# Reshaping a minibinder for a Tobe domain protein

The starting design is a 65-residue helical minibinder that lies against a Tobe domain protein from Bacteroidota. Every structure here is computed, and every verdict on binding comes from a prediction rather than a measurement.

Target sequence: MDTLSKIYTRMNKIKGEIIAIKSSGSVSIVKINVNNHIISSILLENKGDSFIKIAAHVSVLFKETAVVIAKGTVANISLQNKFSGPIISLEKGAILSILTIHTALGNISSMITTNAVEQLKLSLNDTVTAMIKSNEIMLAV

Starting binder sequence: SEEEELAGYSPEMRTLIKNQRNFDKEGRKAYDAMKAAIAAGMSEEEAERDEMLALMIAADKYPPQ

Predicted starting complex, target first:
Amino acid sequence: MDTLSKIYTRMNKIKGEIIAIKSSGSVSIVKINVNNHIISSILLENKGDSFIKIAAHVSVLFKETAVVIAKGTVANISLQNKFSGPIISLEKGAILSILTIHTALGNISSMITTNAVEQLKLSLNDTVTAMIKSNEIMLAV
Amino acid sequence: SEEEELAGYSPEMRTLIKNQRNFDKEGRKAYDAMKAAIAAGMSEEEAERDEMLALMIAADKYPPQ
Repeated sequence: MDTLSKIYTRMNKIKGEIIAIKSSGSVSIVKINVNNHIISSILLENKGDSFIKIAAHVSVLFKETAVVIAKGTVANISLQNKFSGPIISLEKGAILSILTIHTALGNISSMITTNAVEQLKLSLNDTVTAMIKSNEIMLAV
Repeated sequence: SEEEELAGYSPEMRTLIKNQRNFDKEGRKAYDAMKAAIAAGMSEEEAERDEMLALMIAADKYPPQ
């Protein structure tokens, strides 16, 4: 995998503990506790003996490209995973920018277009909300 | 068999389920390799970085959604 492919496929990894699982057919909703905050993940799985069980310690994975950034009030939105904090790093490229947000879950990195950074007027120390769809969350041991 | 187990799903859903299973398999393999590397004396930071690279490759090859 070359350097550009590694950048585009970069992921966040956060450790947590499964506290709830609700299943209907092949679909499960898994709730993971991270520092007393809840991450929601949707899995398409038929699991008899998998590592996905209550009290299991897991890695929570999601691509940097899957992290949506909002500045200002976020209301009336269906995204379940929303975590706020200051921008602690902002690296602007010609087309793509990478920013890191310090949240209650830990540091979350987001890759968005540089145009989005400019339109939102994002700067270091701005408080933003990082959002991730539940179906963009992967779980691993 | 897996064909019998998945017979009631659409082709698209069968692909997603198989991808999830393959991702889980590769993730377990990456975790086991990370633990073995740490036991053999690799730093935790380096072993975890190698695990993340394996997980990234697996997610690209077997996208579970």

The binder's second and third helices make most of the contact. From helix 2, Leu16, Phe23, Asp24 and Tyr31 meet the target's Leu44, Met138, Phe51 and Val141, respectively. From helix 3, Met52, Leu55, Met56 and Ala59 cover a patch that includes target Met11, Leu61 and Met138, while Glu48 and Glu51 pair with target Lys15 and Lys13. Binder loops add Tyr9 at one end and Pro64 and Gln65 at the other.

Each design below makes one substitution in the parent sequence, meaning the best sequence so far, and is compared with that parent.

## P64D

Once P64D is introduced, the design becomes a weaker binder in the prediction. Pro64, in the binder's tail, rests against target Met138, whereas the aspartate version cannot be placed on the target with confidence. Proline offers a nonpolar ring and restrains the backbone, and losing either property could explain the drop. The parent sequence stays.

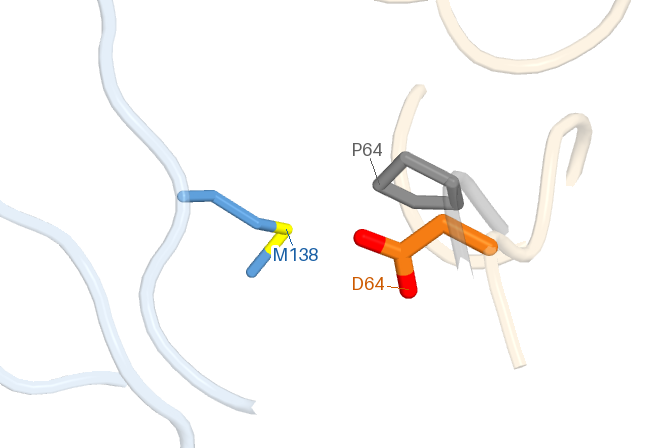
P64D overlaid on the parent's pose near target Met138, with the old side chain in gray, the new one in orange and target residues in blue. The close-ups each come from a single predicted structure, whose polar contacts are dashed; a bond that most other predictions lack is treated as absent in the text.

## Y9H

The computed verdict on Y9H is that it probably makes a better binder. Tyr9, in the loop after helix 1, lies against target Ser26, which the smaller histidine only grazes. Elsewhere, binder Met56 gains contact with target Lys6, and binder Met52 loses it with Leu61. These shifts do not readily explain the gain. Y9H joins the parent sequence.

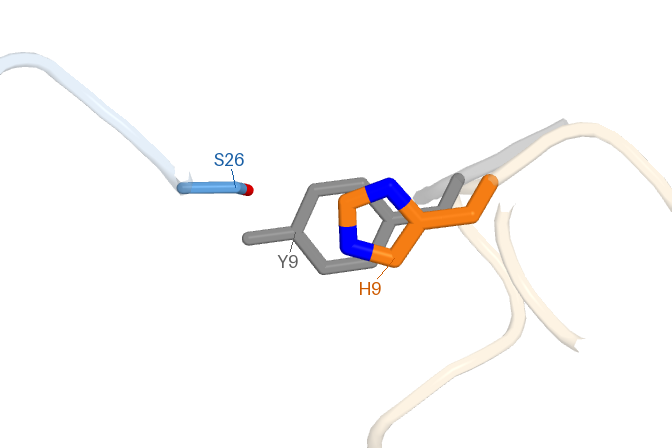
Y9H beside target Ser26.

## Y31I

When you put Y31I into the binder, predicted affinity falls sharply. Tyr31 on helix 2 leans on target Val141, and with isoleucine there is no longer a reliable binding pose. Isoleucine is hydrophobic, but it is shorter and branches close to the backbone, so it probably cannot supply the reach and flat face of a ring. Tyr31 is kept.

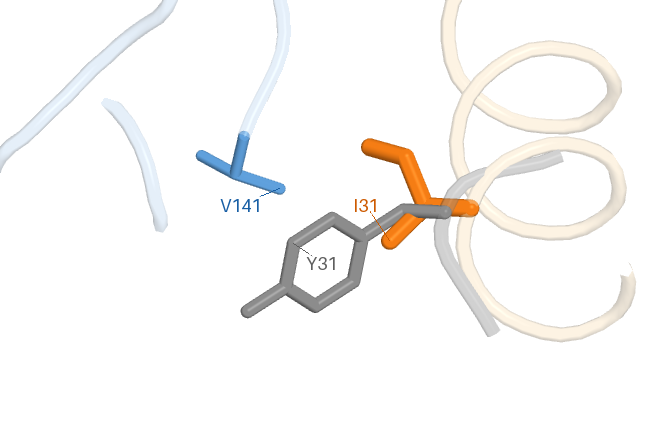
Y31I beside target Val141.

## P64E

With P64E in place, the design is predicted to bind far more weakly. The parent's proline touches target Met138, while glutamate, like aspartate before it, leaves the pose uncertain. A longer acid is evidently no remedy. Both substitutions remove the ring and add a negative charge, so they cannot tell us which change matters more. Pro64 remains.

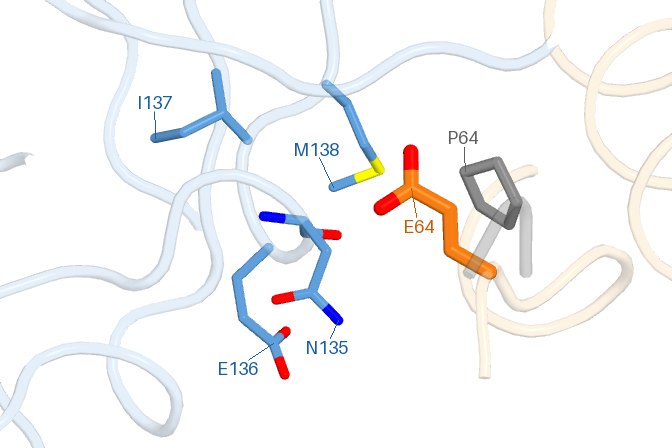
P64E overlaid on the parent's pose, with target Asn135, Glu136, Ile137 and Met138.

## E5D

E5D comes out of the modelling as probably neutral. Glu5 on helix 1 just brushes target Lys47, and the shorter aspartate forms a salt bridge with it. That sounds useful, but charge pairs at the rim of an interface compete with water and often add little. The parent sequence is unchanged.

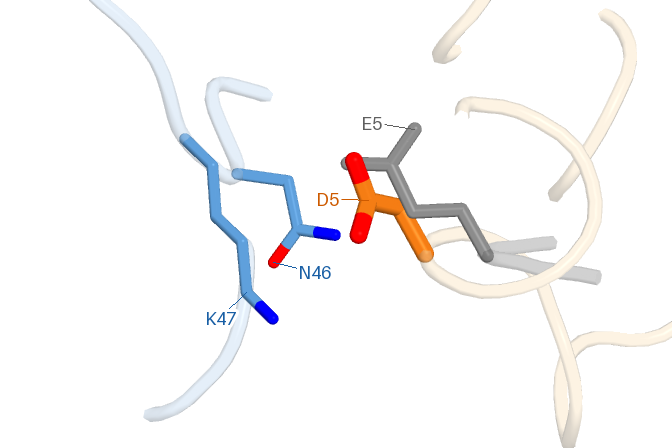
E5D near target Asn46 and Lys47.

## L55I

Put L55I into the binder and its expected affinity drops steeply. Leu55 on helix 3 sits against target Leu61, and the isoleucine version finds no dependable pose. The two side chains are isomers, which suggests that shape is the issue. Moving the branch next to the backbone may spoil the fit, and it also suits a helix less well. Leu55 stays.

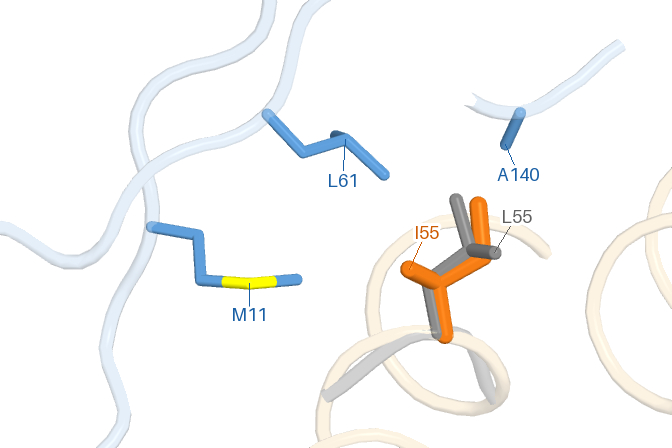
L55I overlaid on the parent's pose, with target Met11, Leu61 and Ala140.

## D24F

Once D24F is introduced, the design becomes a much tighter binder in the model. In the parent, Asp24 on helix 2 makes only glancing contact with target Phe51 and Leu139. Phenylalanine nestles against both and also reaches Leu43 and Ile52. The likely explanation is that a large nonpolar ring now fills a greasy site that a small acid served poorly.

The surroundings adjust too. Binder Gln20 gains contact with target Leu43 and a hydrogen bond to the Leu44 backbone, and binder Met52 returns to Leu61. Binder Met56, Ile57 and Asp60 let go of target Lys6, Met1 and Thr9, respectively. D24F is carried forward alongside Y9H.

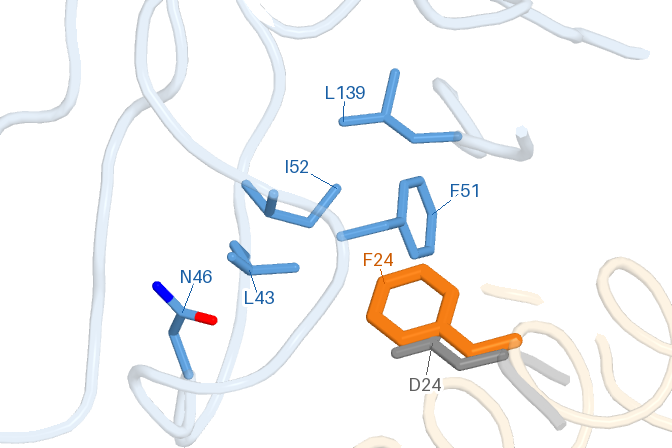
D24F among target Leu43, Asn46, Phe51, Ile52 and Leu139.

## Q20E

For Q20E, the prediction reads as a probable draw. Gln20 on helix 2 lies along target Leu43 and Leu44 and hydrogen-bonds to the Leu44 backbone. Glutamate, nearly the same shape, keeps all of this and adds a bond to the Glu45 backbone, while binder Arg21 pairs with Glu45. The cost of taking a charge out of water may offset these additions. Gln20 is retained.

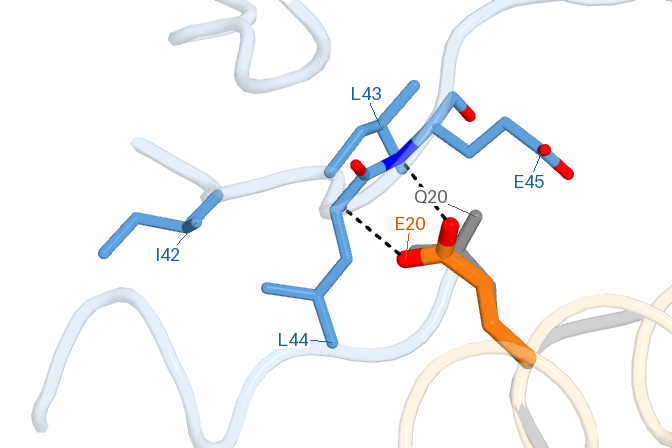
Q20E alongside target Ile42, Leu43, Leu44 and Glu45.

## F23E

When F23E goes into the binder, computed affinity plunges. Phe23 on helix 2 spans target Leu61 and Met138, and with glutamate the model cannot settle on a pose. The substitution removes a broad nonpolar surface and offers a charge to two side chains that cannot pair with it, which plausibly accounts for the loss. The parent keeps Phe23.

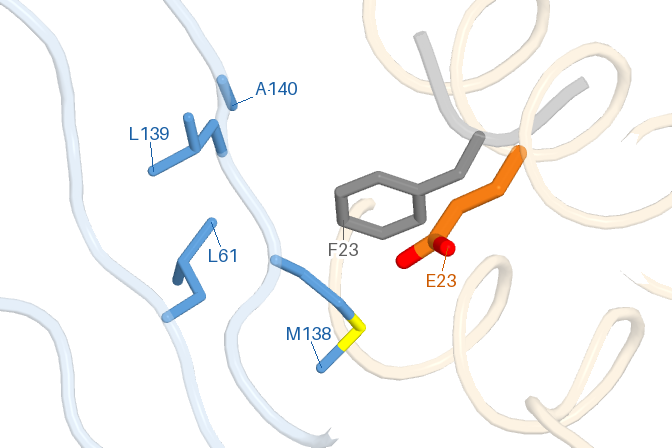
F23E overlaid on the parent's pose, with target Leu61, Met138, Leu139 and Ala140.

## M13L

With M13L introduced, predicted binding is neither tighter nor weaker. Met13 on helix 2 touches target Leu44, and leucine does the same, while binder Leu53 picks up a contact with target Tyr8. One medium-sized hydrophobic side chain seems able to stand in for another here. The parent sequence carries on with methionine.

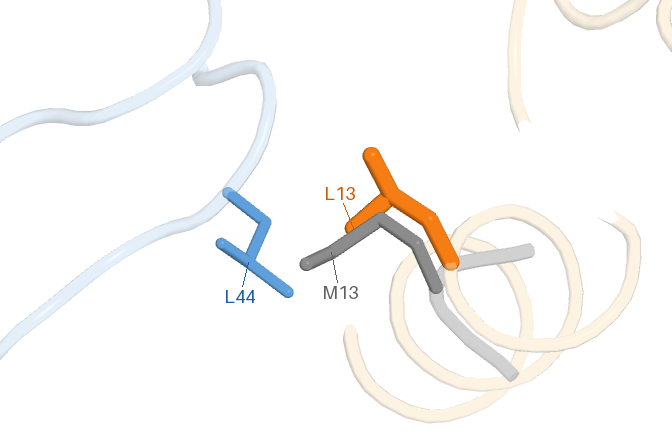
M13L beside target Leu44.

## Q20I

The computed assessment of Q20I is a probably much worse binder. Gln20 both touches target Leu43 and Leu44 and bonds to the Leu44 backbone, whereas isoleucine yields no trustworthy pose. Two neighboring leucines might seem to invite a hydrophobic partner. Yet glutamine and glutamate share a slim stem and a hydrogen-bonding tip, and isoleucine's lack of both is the likely problem. Gln20 stays.

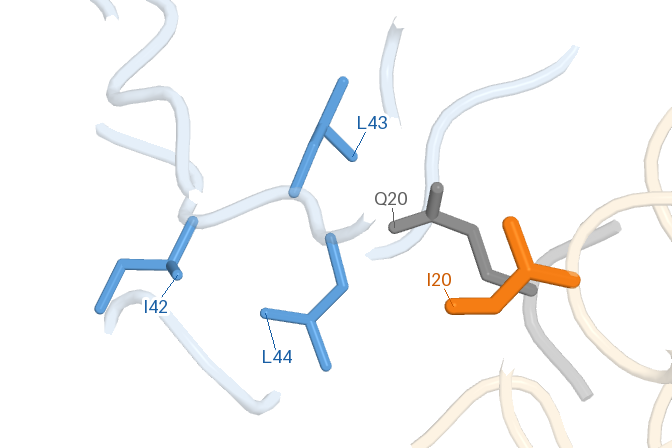
Q20I alongside target Ile42, Leu43 and Leu44.

## A59H

When you put A59H into the binder, modelled affinity falls. Ala59 on helix 3 tucks against target Met11 and Met138, and histidine keeps both contacts while reaching Lys63. However, binder Met52 loses target Leu61, and binder Met56 and Ile57 trade target Tyr8 for other residues near the target's N-terminus. The bulkier ring may be nudging the helix out of a close fit. Ala59 is kept.

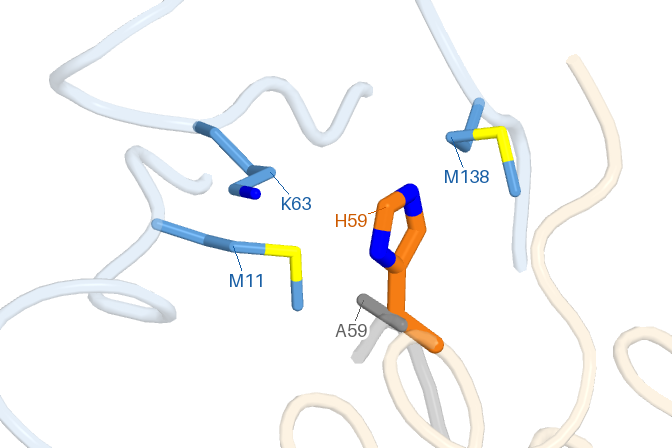
A59H with target Met11, Lys63 and Met138.

## E5R

Once E5R is made, the design is expected to bind about as well as before. In the current parent, Glu5 sits near the like-charged target Glu45, and arginine turns that encounter into a salt bridge. Both an acid and a base have now formed a bridge from this position without benefit, suggesting that it contributes little. The parent sequence does not change.

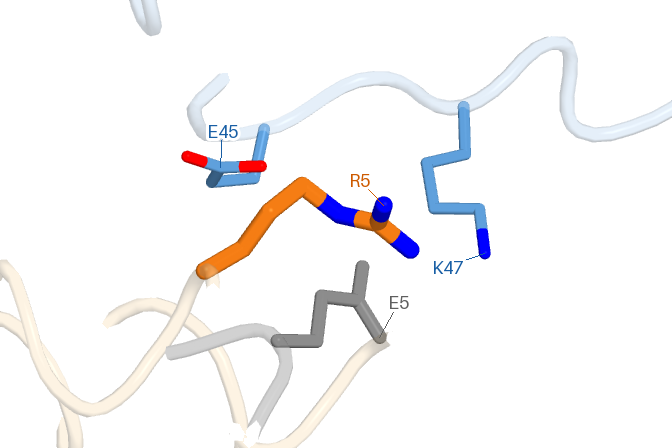
E5R near target Glu45 and Lys47.

## F23L

F23L earns a prediction of probably far weaker binding. Where Phe23 covers target Leu61 and Met138, leucine loses the first and hardly reaches the second. Binder Met52 also loses Leu61, and binder Met56 and Ile57 leave target Tyr8. Taken with F23E, this suggests that being hydrophobic is not enough, and that the site needs the ring's size and shape. Phe23 remains.

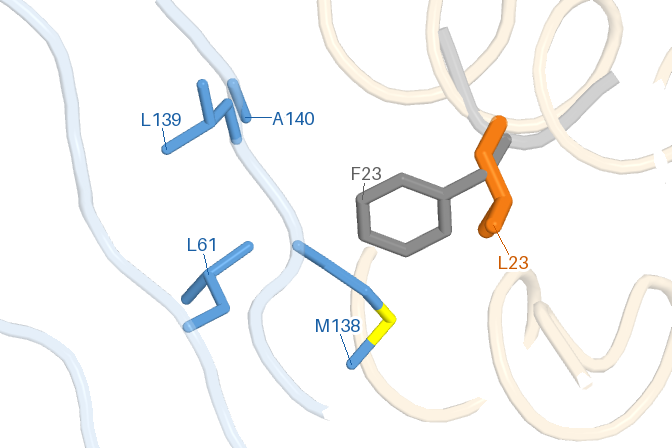
F23L with target Leu61, Met138, Leu139 and Ala140.

## Y31F

Put Y31F into the binder and predicted affinity holds. Phenylalanine meets target Val141 just as tyrosine does, although binder Asp60 loses a contact with target Tyr8. Set beside the large drop with isoleucine, this points to the aromatic ring as the useful part and the hydroxyl as dispensable. The parent keeps tyrosine.

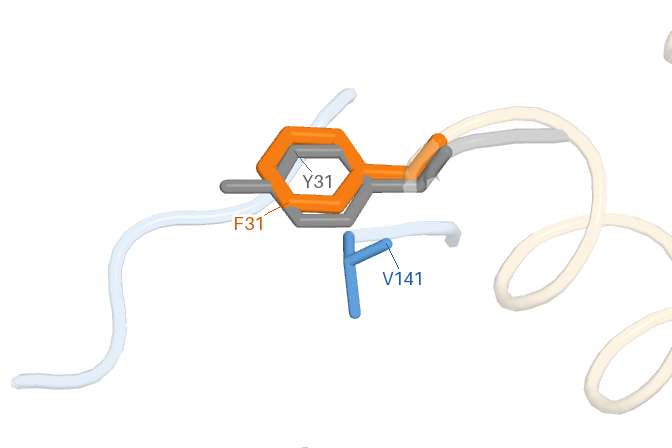
Y31F beside target Val141.

## M13K

Once M13K is introduced, the model expects a weaker binder. Lysine gives up methionine's contact with target Leu44 and hydrogen-bonds to Ser26 instead. Binder Met56, Ile57 and Asp60 all lose target Tyr8, though Asp60 gains Thr9. Since leucine preserved both the Leu44 contact and the predicted affinity, the polar bond looks like a poor exchange for nonpolar packing. Met13 stays.

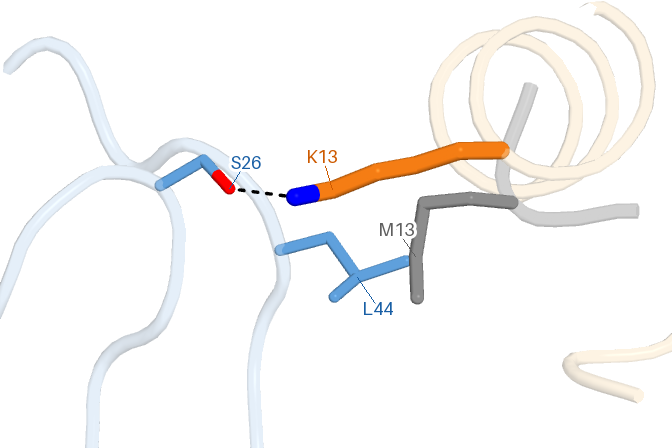
M13K with target Ser26 and Leu44.

## L6V

The computed call on L6V is probably no real change. Leu6 on helix 1 only skims target Glu45, and the shorter valine makes no lasting contact with the target. Binder Gln20 and Arg21 gain polar interactions with Glu45, to no net effect. Like its neighbor at position 5, this residue appears peripheral. The parent sequence stands.

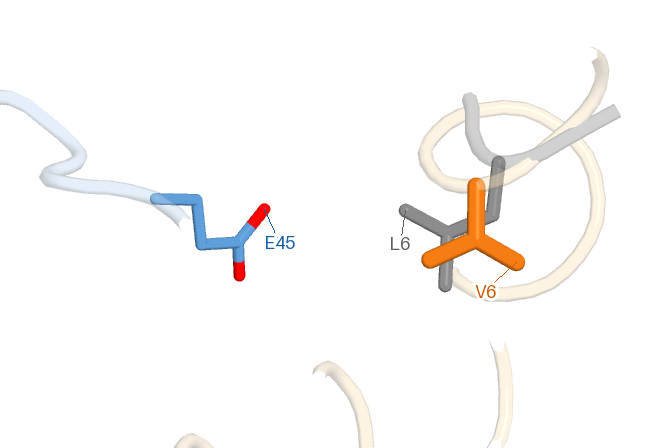
L6V near target Glu45.

## M56E

When you put M56E into the binder, predicted affinity rises. Met56 on helix 3 lies against target Tyr8, Arg10 and Met11. Glutamate gives up Tyr8 but keeps the other two, and it adds a hydrogen bond to the Met11 backbone. That bond probably helps fix the helix in place. The positive charge of Arg10 may also suit an acid, although no salt bridge appears. M56E joins the parent sequence.

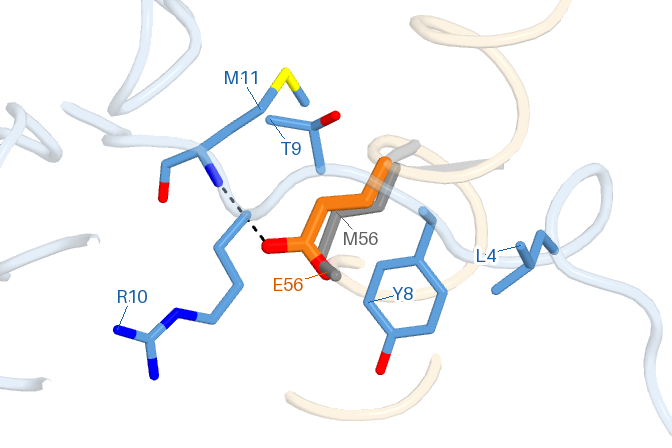
M56E with target Leu4, Tyr8, Thr9, Arg10 and Met11.

## The resulting binder

The best design combines Y9H, D24F and M56E. It has a confidently modelled interface and is predicted to bind far better than the starting design.

Final binder sequence: SEEEELAGHSPEMRTLIKNQRNFFKEGRKAYDAMKAAIAAGMSEEEAERDEMLALEIAADKYPPQ

In this complex, binder His9 hydrogen-bonds to target Glu45. Binder Asp60 bonds to target Thr9 and pairs with Lys63, and binder Gln65 bonds to target Asn135 and Glu136.

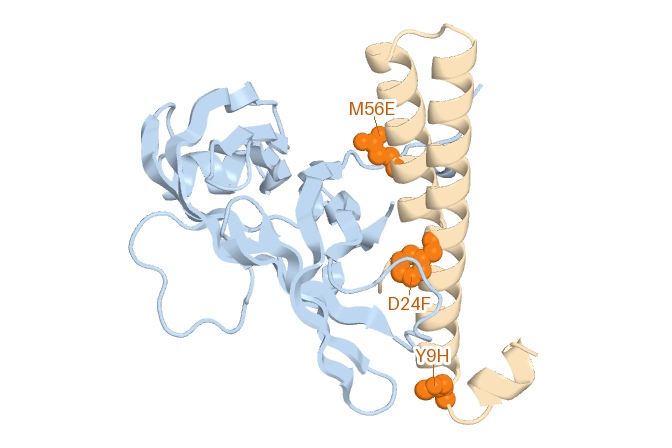
The whole final complex, with the target in pale blue, the binder in pale orange and the side chains that differ from the start as orange spheres.

## What this target wants from a binder

The predictions favor three aromatic rings along binder helix 2. Phe23 covers target Leu61 and Met138, Phe24 sits against Phe51, Ile52 and Leu139, and tyrosine or phenylalanine at position 31 meets Val141. Around these, they favor nonpolar residues of the right shape: methionine or leucine at binder position 13, leucine at 55, a small alanine at 59 and proline at 64.

Polar side chains fare well where they reach the target's backbone, as glutamine or glutamate at binder position 20 does at Leu44, and glutamate at 56 does at Met11. Histidine is preferred to tyrosine at position 9, for less obvious reasons. The substitutions tried at positions 5 and 6 make little predicted difference, even when they add a salt bridge.

The predictions disfavor charges at the nonpolar contacts made by binder positions 13, 23 and 64, and a bulky histidine at 59. They also weigh heavily against leucine at 23 and isoleucine at 20, 31 or 55, so a hydrophobic side chain should be chosen for how it fits its particular patch of the target.